The binder covered a surface of an aminoglycoside phosphotransferase from Micromonosporaceae made up of the helical start of the target chain, one face of the longer helix after it, and the loop that follows.

Target sequence: MGDLAWRHFPEAREQIADLVCTELQRAIDADRTPQPVDQFEYAVHAVGPLVRELGLVDLDRDLVRRFGLFCRDLLGYTGPDAYDVSYVLGMYVLDGLDGAPVVRAIRQVDPGLIDLVRARYPGMWVEE

Starting minibinder, 65 residues: MDELLELLQALREKAVEHGFTKEEIKEAFLRLTSEDPEAEGMDPLEMAEKIAEIVLEVRAEAEES

Predicted starting complex, target first:
Amino acid sequence: MGDLAWRHFPEAREQIADLVCTELQRAIDADRTPQPVDQFEYAVHAVGPLVRELGLVDLDRDLVRRFGLFCRDLLGYTGPDAYDVSYVLGMYVLDGLDGAPVVRAIRQVDPGLIDLVRARYPGMWVEE
Amino acid sequence: MDELLELLQALREKAVEHGFTKEEIKEAFLRLTSEDPEAEGMDPLEMAEKIAEIVLEVRAEAEES
């Protein structure tokens, strides 16, 4: 999740950098090798806050498009932790958008993402 | 794969060697990725070397004042 969030969301890079440097400091303090930052941390502290702001100000069509690419890349991932990644995306990013103005923006700019989310997460974003 | 993890692993060795702080590394990381257009093509080891160079430059400038 972190690498894709870094690629697609320059706006979140300070938050991502804070998460990774915090782990670096913890690893140094414990005299151990750095561990992967938890997918939950990226979702809750970097991606979720950014995407929730989409529908609150002006419609940002470019951010909506980048979010759609981000979701497709994550859901297309087939590595050993693919289930955890898809679970975190659904639970901590997508579920929080249900009923929000941002879903309406997504429907205008990237309606295929609506179809994808409904297919992969039964019962999510069911309004309309 | 997980390039941020590889970067952290390379940075740990540099940070231990020089005693870099979390704040120094974070600032250098963000500066490199915002100011250098070639940063998008760097592998994690190359990026760790550049971050270390930036921290040392910042330290040197601070000592001159």

All structures and binding effects here were computed; none was measured.

At the start, the binder's first helix ran from target Asp3 to the loop around target Pro34. Its second helix lay along target Trp6, Ala17 and Cys21.

Step 1 was V16I/F29W. Binder Val16, in the first helix, touched target Ile28, and Phe29, in the second, rested against target Trp6 and Ala17. In terms of predicted binding, the pair was an improvement over the starting design, and it became the baseline. Ile16 only grazed Ile28, while Trp29 kept both old partners and added target Val20 and Cys21. The larger ring probably covered this hydrophobic patch more fully, although neither mutation was tried alone.

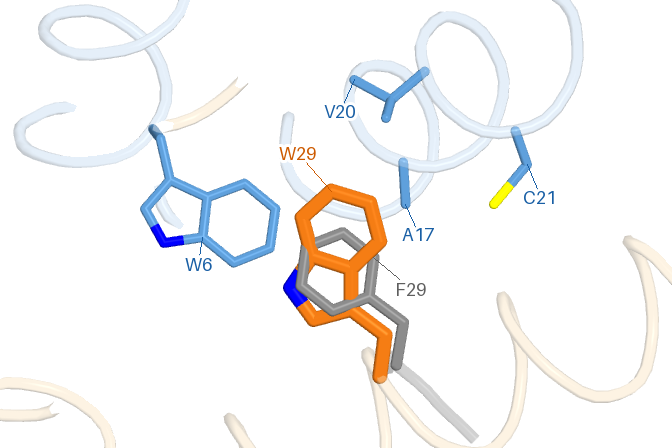
F29W beside target Trp6, Ala17, Val20 and Cys21, with the old side chain gray, the new one orange and target residues blue. Only one of the repeated predictions is pictured each time, with dashes for its possible hydrogen bonds; the description keeps to bonds found in a majority of the models.

Step 2, T33V, replaced a second-helix threonine that touched target Trp6. With it applied, contact with the target was expected to persist at about the same strength, and the baseline stood. Valine met the same tryptophan, suggesting that the hydroxyl contributed little.

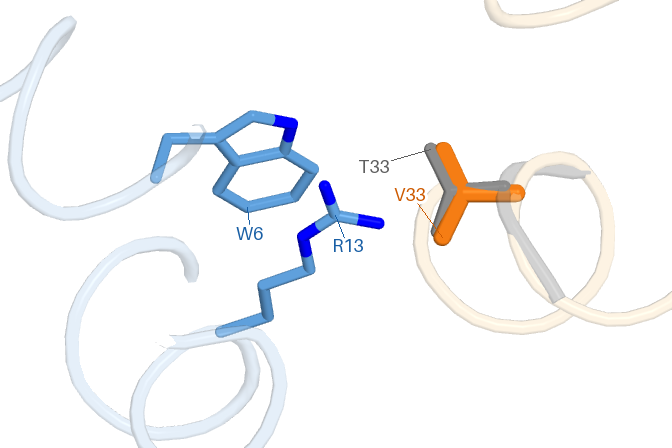
T33V with target Trp6 and Arg13.

Step 3, D43S, changed a binder loop residue that had no lasting contact with the target. The modelled hold was essentially unchanged, and Asp43 stayed. Serine also sat off the interface, which probably made the lost charge unimportant.

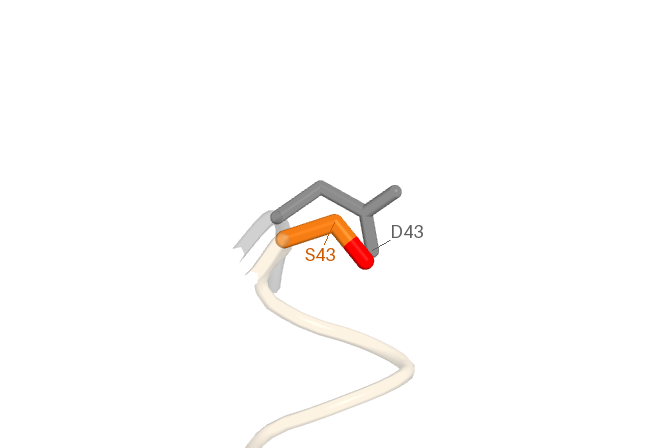
D43S, with no target residue near enough to draw.

Step 4, Q9P, replaced a first-helix glutamine lying against target Pro34. The mutant was predicted to bind less avidly than the baseline and was dropped. Binder Pro9 scarcely reached Pro34. Proline also lacks the amide hydrogen that a helix uses, so it may have distorted this segment.

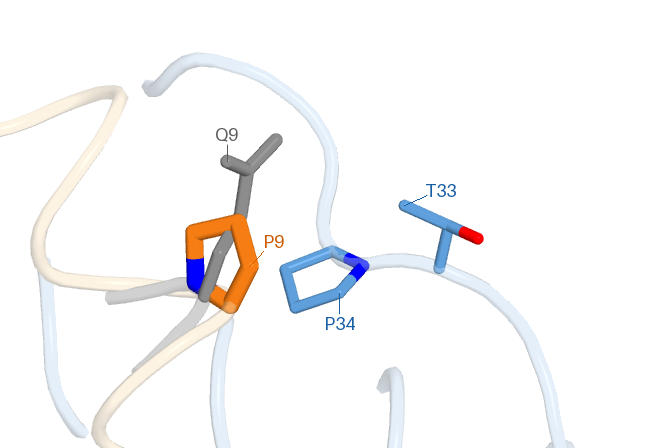
Q9P with target Thr33 and Pro34.

Step 5, I16T, altered the binder residue that grazed target Ile28. In computed binding it was neither a gain nor a loss, so Ile16 remained. Threonine made no persistent contact. The position seemed peripheral, which pointed to Trp29 as the likelier source of the gain in step 1.

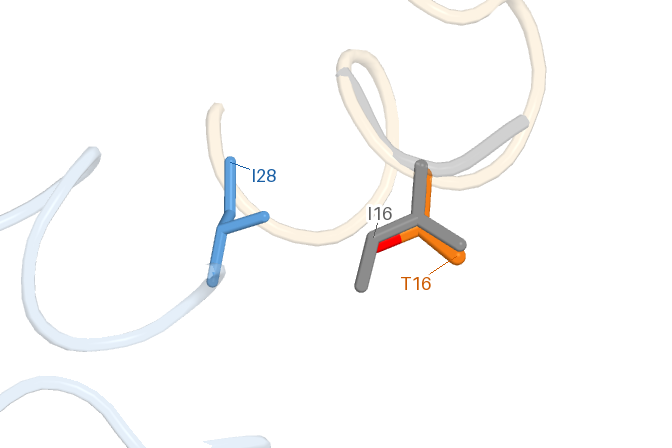
I16T near target Ile28.

Step 6 was L8E/K26L. Binder Leu8 sat among target Val20, Glu23, Leu24 and Pro34, and Lys26 formed salt bridges with target Glu14 and Asp18. With both applied, binding was expected to stay about level, and neither was kept. Glu8 retained leucine's neighbours and hydrogen-bonded to the Leu24 backbone, but brought its charge close to Glu23. Leu26 exchanged the salt bridges for contact with target Ala17, Asp18 and Cys21, while binder Lys22 paired with Asp18. Gains and costs may have cancelled.

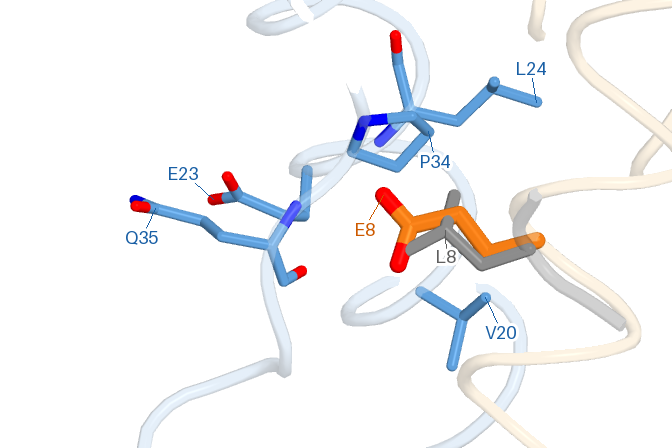
L8E among target Val20, Glu23, Leu24 and Pro34.

Step 7 was L4K/Q9H. Binder Leu4 touched target Gly2, Asp3 and Tyr42, with a backbone hydrogen bond to Asp3, and Gln9 touched target Pro34. The predicted hold loosened, and the pair was discarded. Lys4 made a salt bridge with Asp3 and met target Trp6 and Val20, while His9 hydrogen-bonded to the Pro34 backbone. Placing a charge in hydrophobic surroundings perhaps cost more than these bonds returned, though the histidine could also have been responsible.

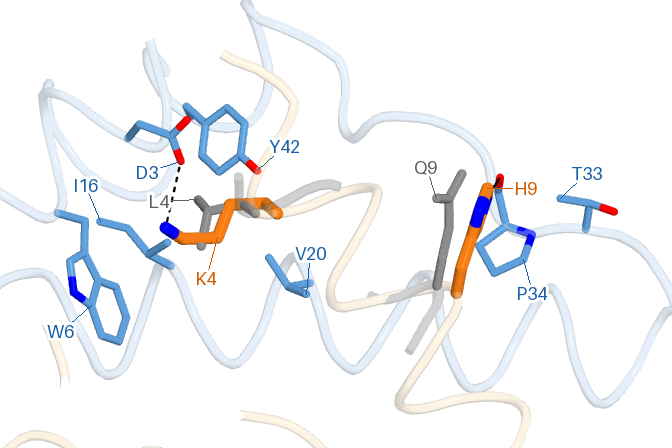
L4K/Q9H with target Asp3, Trp6, Val20, Thr33, Pro34 and Tyr42.

Step 8, L5I/I16R, changed binder Leu5, which leaned on target Pro36, and Ile16, at the edge of target Ile28. The mutant was expected to bind less avidly, so the baseline stayed. Ile5 touched target Gln35 and Pro36, and Arg16 found no stable partner. Binder residues 2 to 4 lost their backbone hydrogen bonds to target Asp3, so one of the mutations may have displaced the start of the helix.

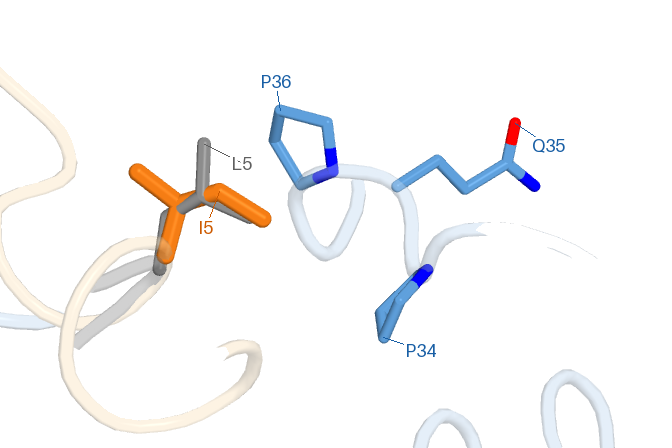
L5I beside target Pro34, Gln35 and Pro36.

Step 9, L4F, enlarged the binder leucine next to target Gly2, Asp3 and Tyr42. For predicted binding this was neither a gain nor a loss, and Leu4 was retained. The ring reached target Trp6, Ile16 and Val20 but left Tyr42, and backbone hydrogen bonds to Asp3 disappeared. Added hydrophobic contact plausibly offset the lost bonds.

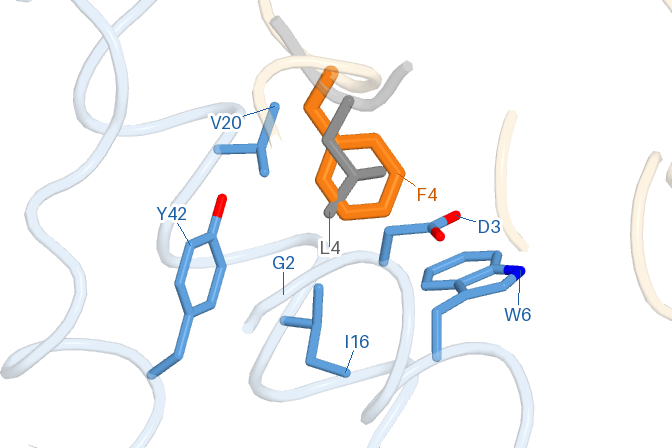
L4F with target Gly2, Asp3, Trp6, Ile16, Val20 and Tyr42.

Step 10, M1S, replaced the binder's first residue, which touched target Leu4 and Tyr77 and made a backbone hydrogen bond to target Asp3. With it applied, binding was expected to strengthen, and Ser1 joined the baseline. Serine merely brushed Asp3, so the contacts did not explain the gain.

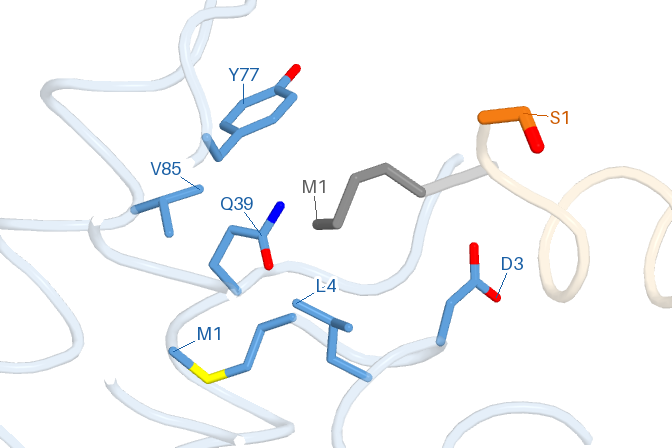
M1S near target Met1, Asp3, Leu4 and Tyr77.

Step 11, L8F, put a ring where binder Leu8 met target Val20, Glu23, Leu24 and Pro34. The modelled hold loosened sharply, and the mutation was rejected. Phe8 lost Leu24 and reached target Val37. The site probably had too little room for a rigid, bulky side chain.

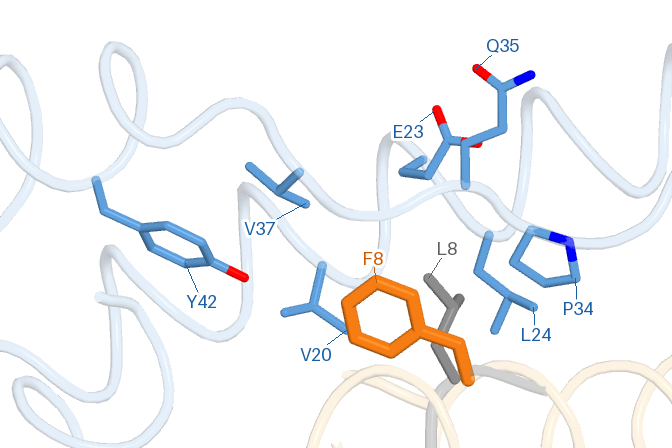
L8F among target Val20, Glu23, Leu24, Pro34 and Val37.

Step 12 was D2Y/K22Y. Binder Asp2 lay near the like charge of target Asp3, and Lys22 lay along target Cys21 and Gln25. The mutant was predicted to bind less avidly and was set aside. Tyr2 hardly met Asp3, while Tyr22 kept lysine's neighbours, added target Thr22 and hydrogen-bonded to target Asp18. These apparently helpful changes left the loss unexplained.

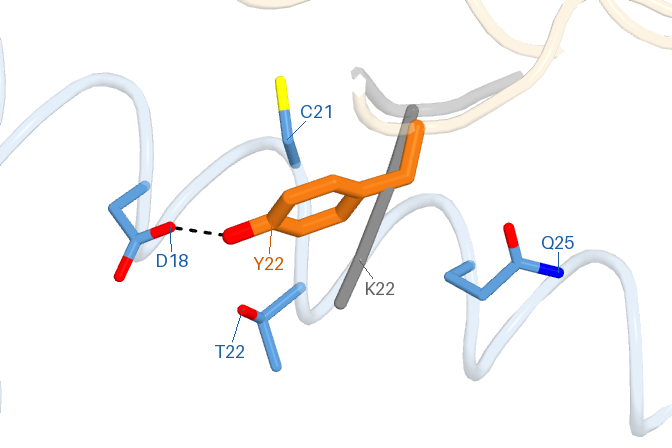
K22Y with target Asp18, Cys21, Thr22 and Gln25.

Step 13, I25V/K26L, changed binder Ile25, against target Leu24, and Lys26, paired with target Glu14 and Asp18. In computed binding it was roughly a draw, and the baseline stood. Val25 touched target Cys21 and Leu24, and Leu26 touched target Ala17 and Cys21. As in step 6, nonpolar contact seemed to compensate for the salt bridges.

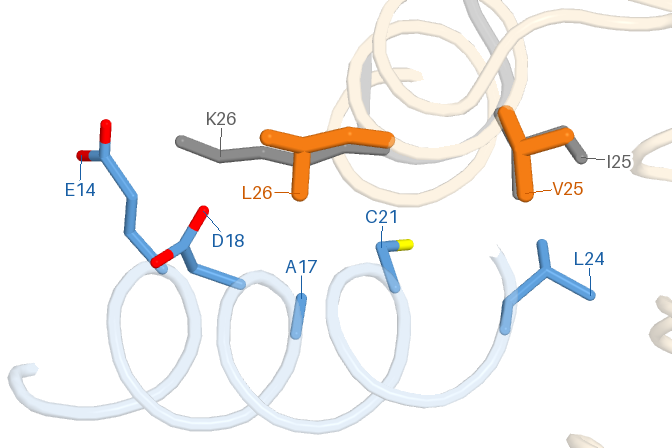
I25V/K26L with target Glu14, Ala17, Asp18, Cys21 and Leu24.

Step 14, L4M/L5K, replaced binder Leu4, beside target Gly2, Asp3 and Tyr42, and Leu5, beside target Pro36. With both applied, binding was expected to weaken greatly, and neither was carried forward. Met4 touched only target Val20, Lys5 just skimmed target Pro34, and binder residues 3 and 4 lost their backbone hydrogen bonds to Asp3. The start of the helix had probably lost its seating, through either mutation or both.

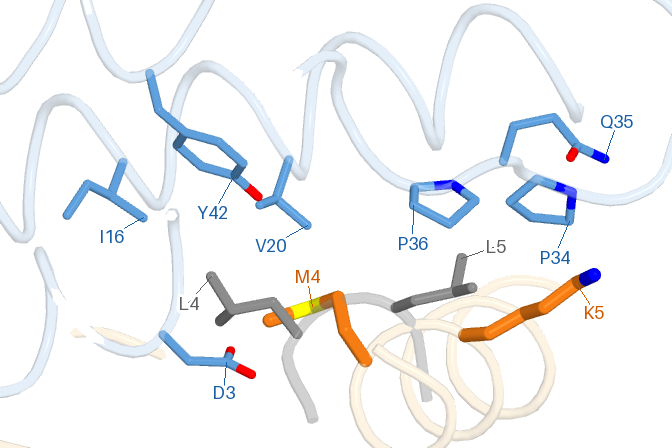
L4M/L5K with target Asp3, Val20, Pro34, Pro36 and Tyr42.

Step 15 was L8A/P44A. Binder Leu8 contacted target Val20, Glu23, Leu24 and Pro34, whereas Pro44, in the fourth helix, had no regular target partner. The predicted hold tightened, and this became the baseline. Ala8 touched only Pro34, but binder Leu4, Leu5 and Arg12 gained contact with target Val20, Gln35 and Arg32, respectively. A small residue may have let the helix settle, consistent with flexible glutamate being tolerated and phenylalanine disfavored. Ala44 remained off the interface, but an indirect contribution could not be excluded.

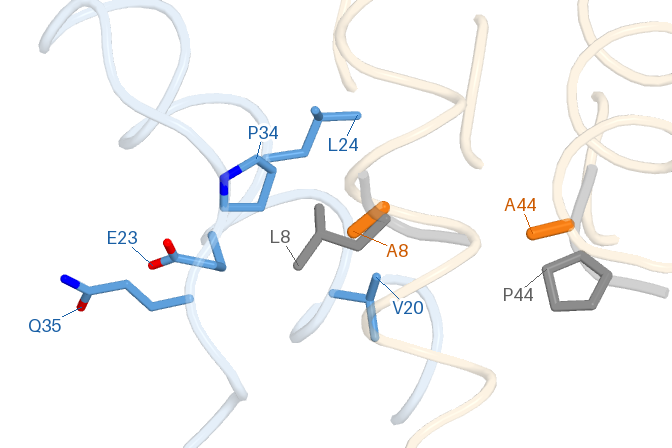
L8A/P44A, with target Val20, Glu23, Leu24, Pro34 and Gln35.

Step 16 was L5G/E13P. Binder Leu5 now spanned target Pro34, Gln35 and Pro36, while Glu13 made no lasting contact. The mutant was expected to bind much as the baseline did and was not adopted. Neither new residue engaged the target. New contacts from binder Glu3, Gln9 and Leu11 may have compensated, but the tolerance of two helix-weakening residues was not clearly explained.

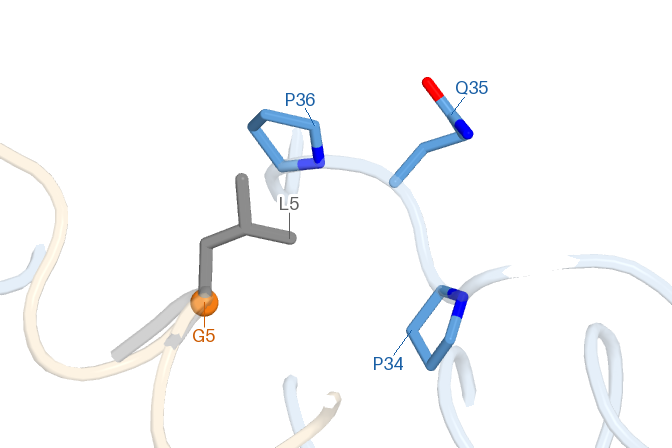
L5G beside target Pro34, Gln35 and Pro36.

The best design came from step 15, carried M1S/L8A/V16I/F29W/P44A, and was predicted to bind far better than the start, with a confidently modelled interface.

Final sequence: SDELLELAQALREKAIEHGFTKEEIKEAWLRLTSEDPEAEGMDALEMAEKIAEIVLEVRAEAEES

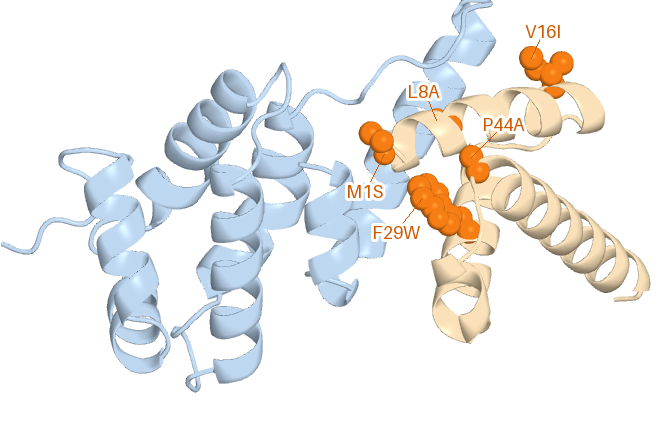
The final complex, with the target pale blue, the binder pale orange and side chains that differ from the start as orange spheres.

Overall, the predictions favored a large aromatic residue at binder position 29, covering target Trp6, Ala17, Val20 and Cys21, and a small one at position 8, facing target Pro34, although each arrived with a second mutation. They also favored serine over methionine at position 1 and a hydrophobic residue at position 4, where leucine preserved the backbone hydrogen bonds to target Asp3 and phenylalanine did about as well. Around this core, binder Arg12, Lys26 and Glu40 formed salt bridges with target Asp31, Asp18 and Arg13. Of these only Lys26 was varied, and it appeared replaceable by leucine. Binder positions 16, 25, 33 and 43 tolerated modest changes.

The predictions argued against phenylalanine at binder position 8 and proline at 9. Less certainly, because the evidence came from pairs, they disfavored lysine at 4 or 5 and the combinations L5I/I16R and D2Y/K22Y. On this surface they appeared to reward side chains sized to their sites more than added polar bonds.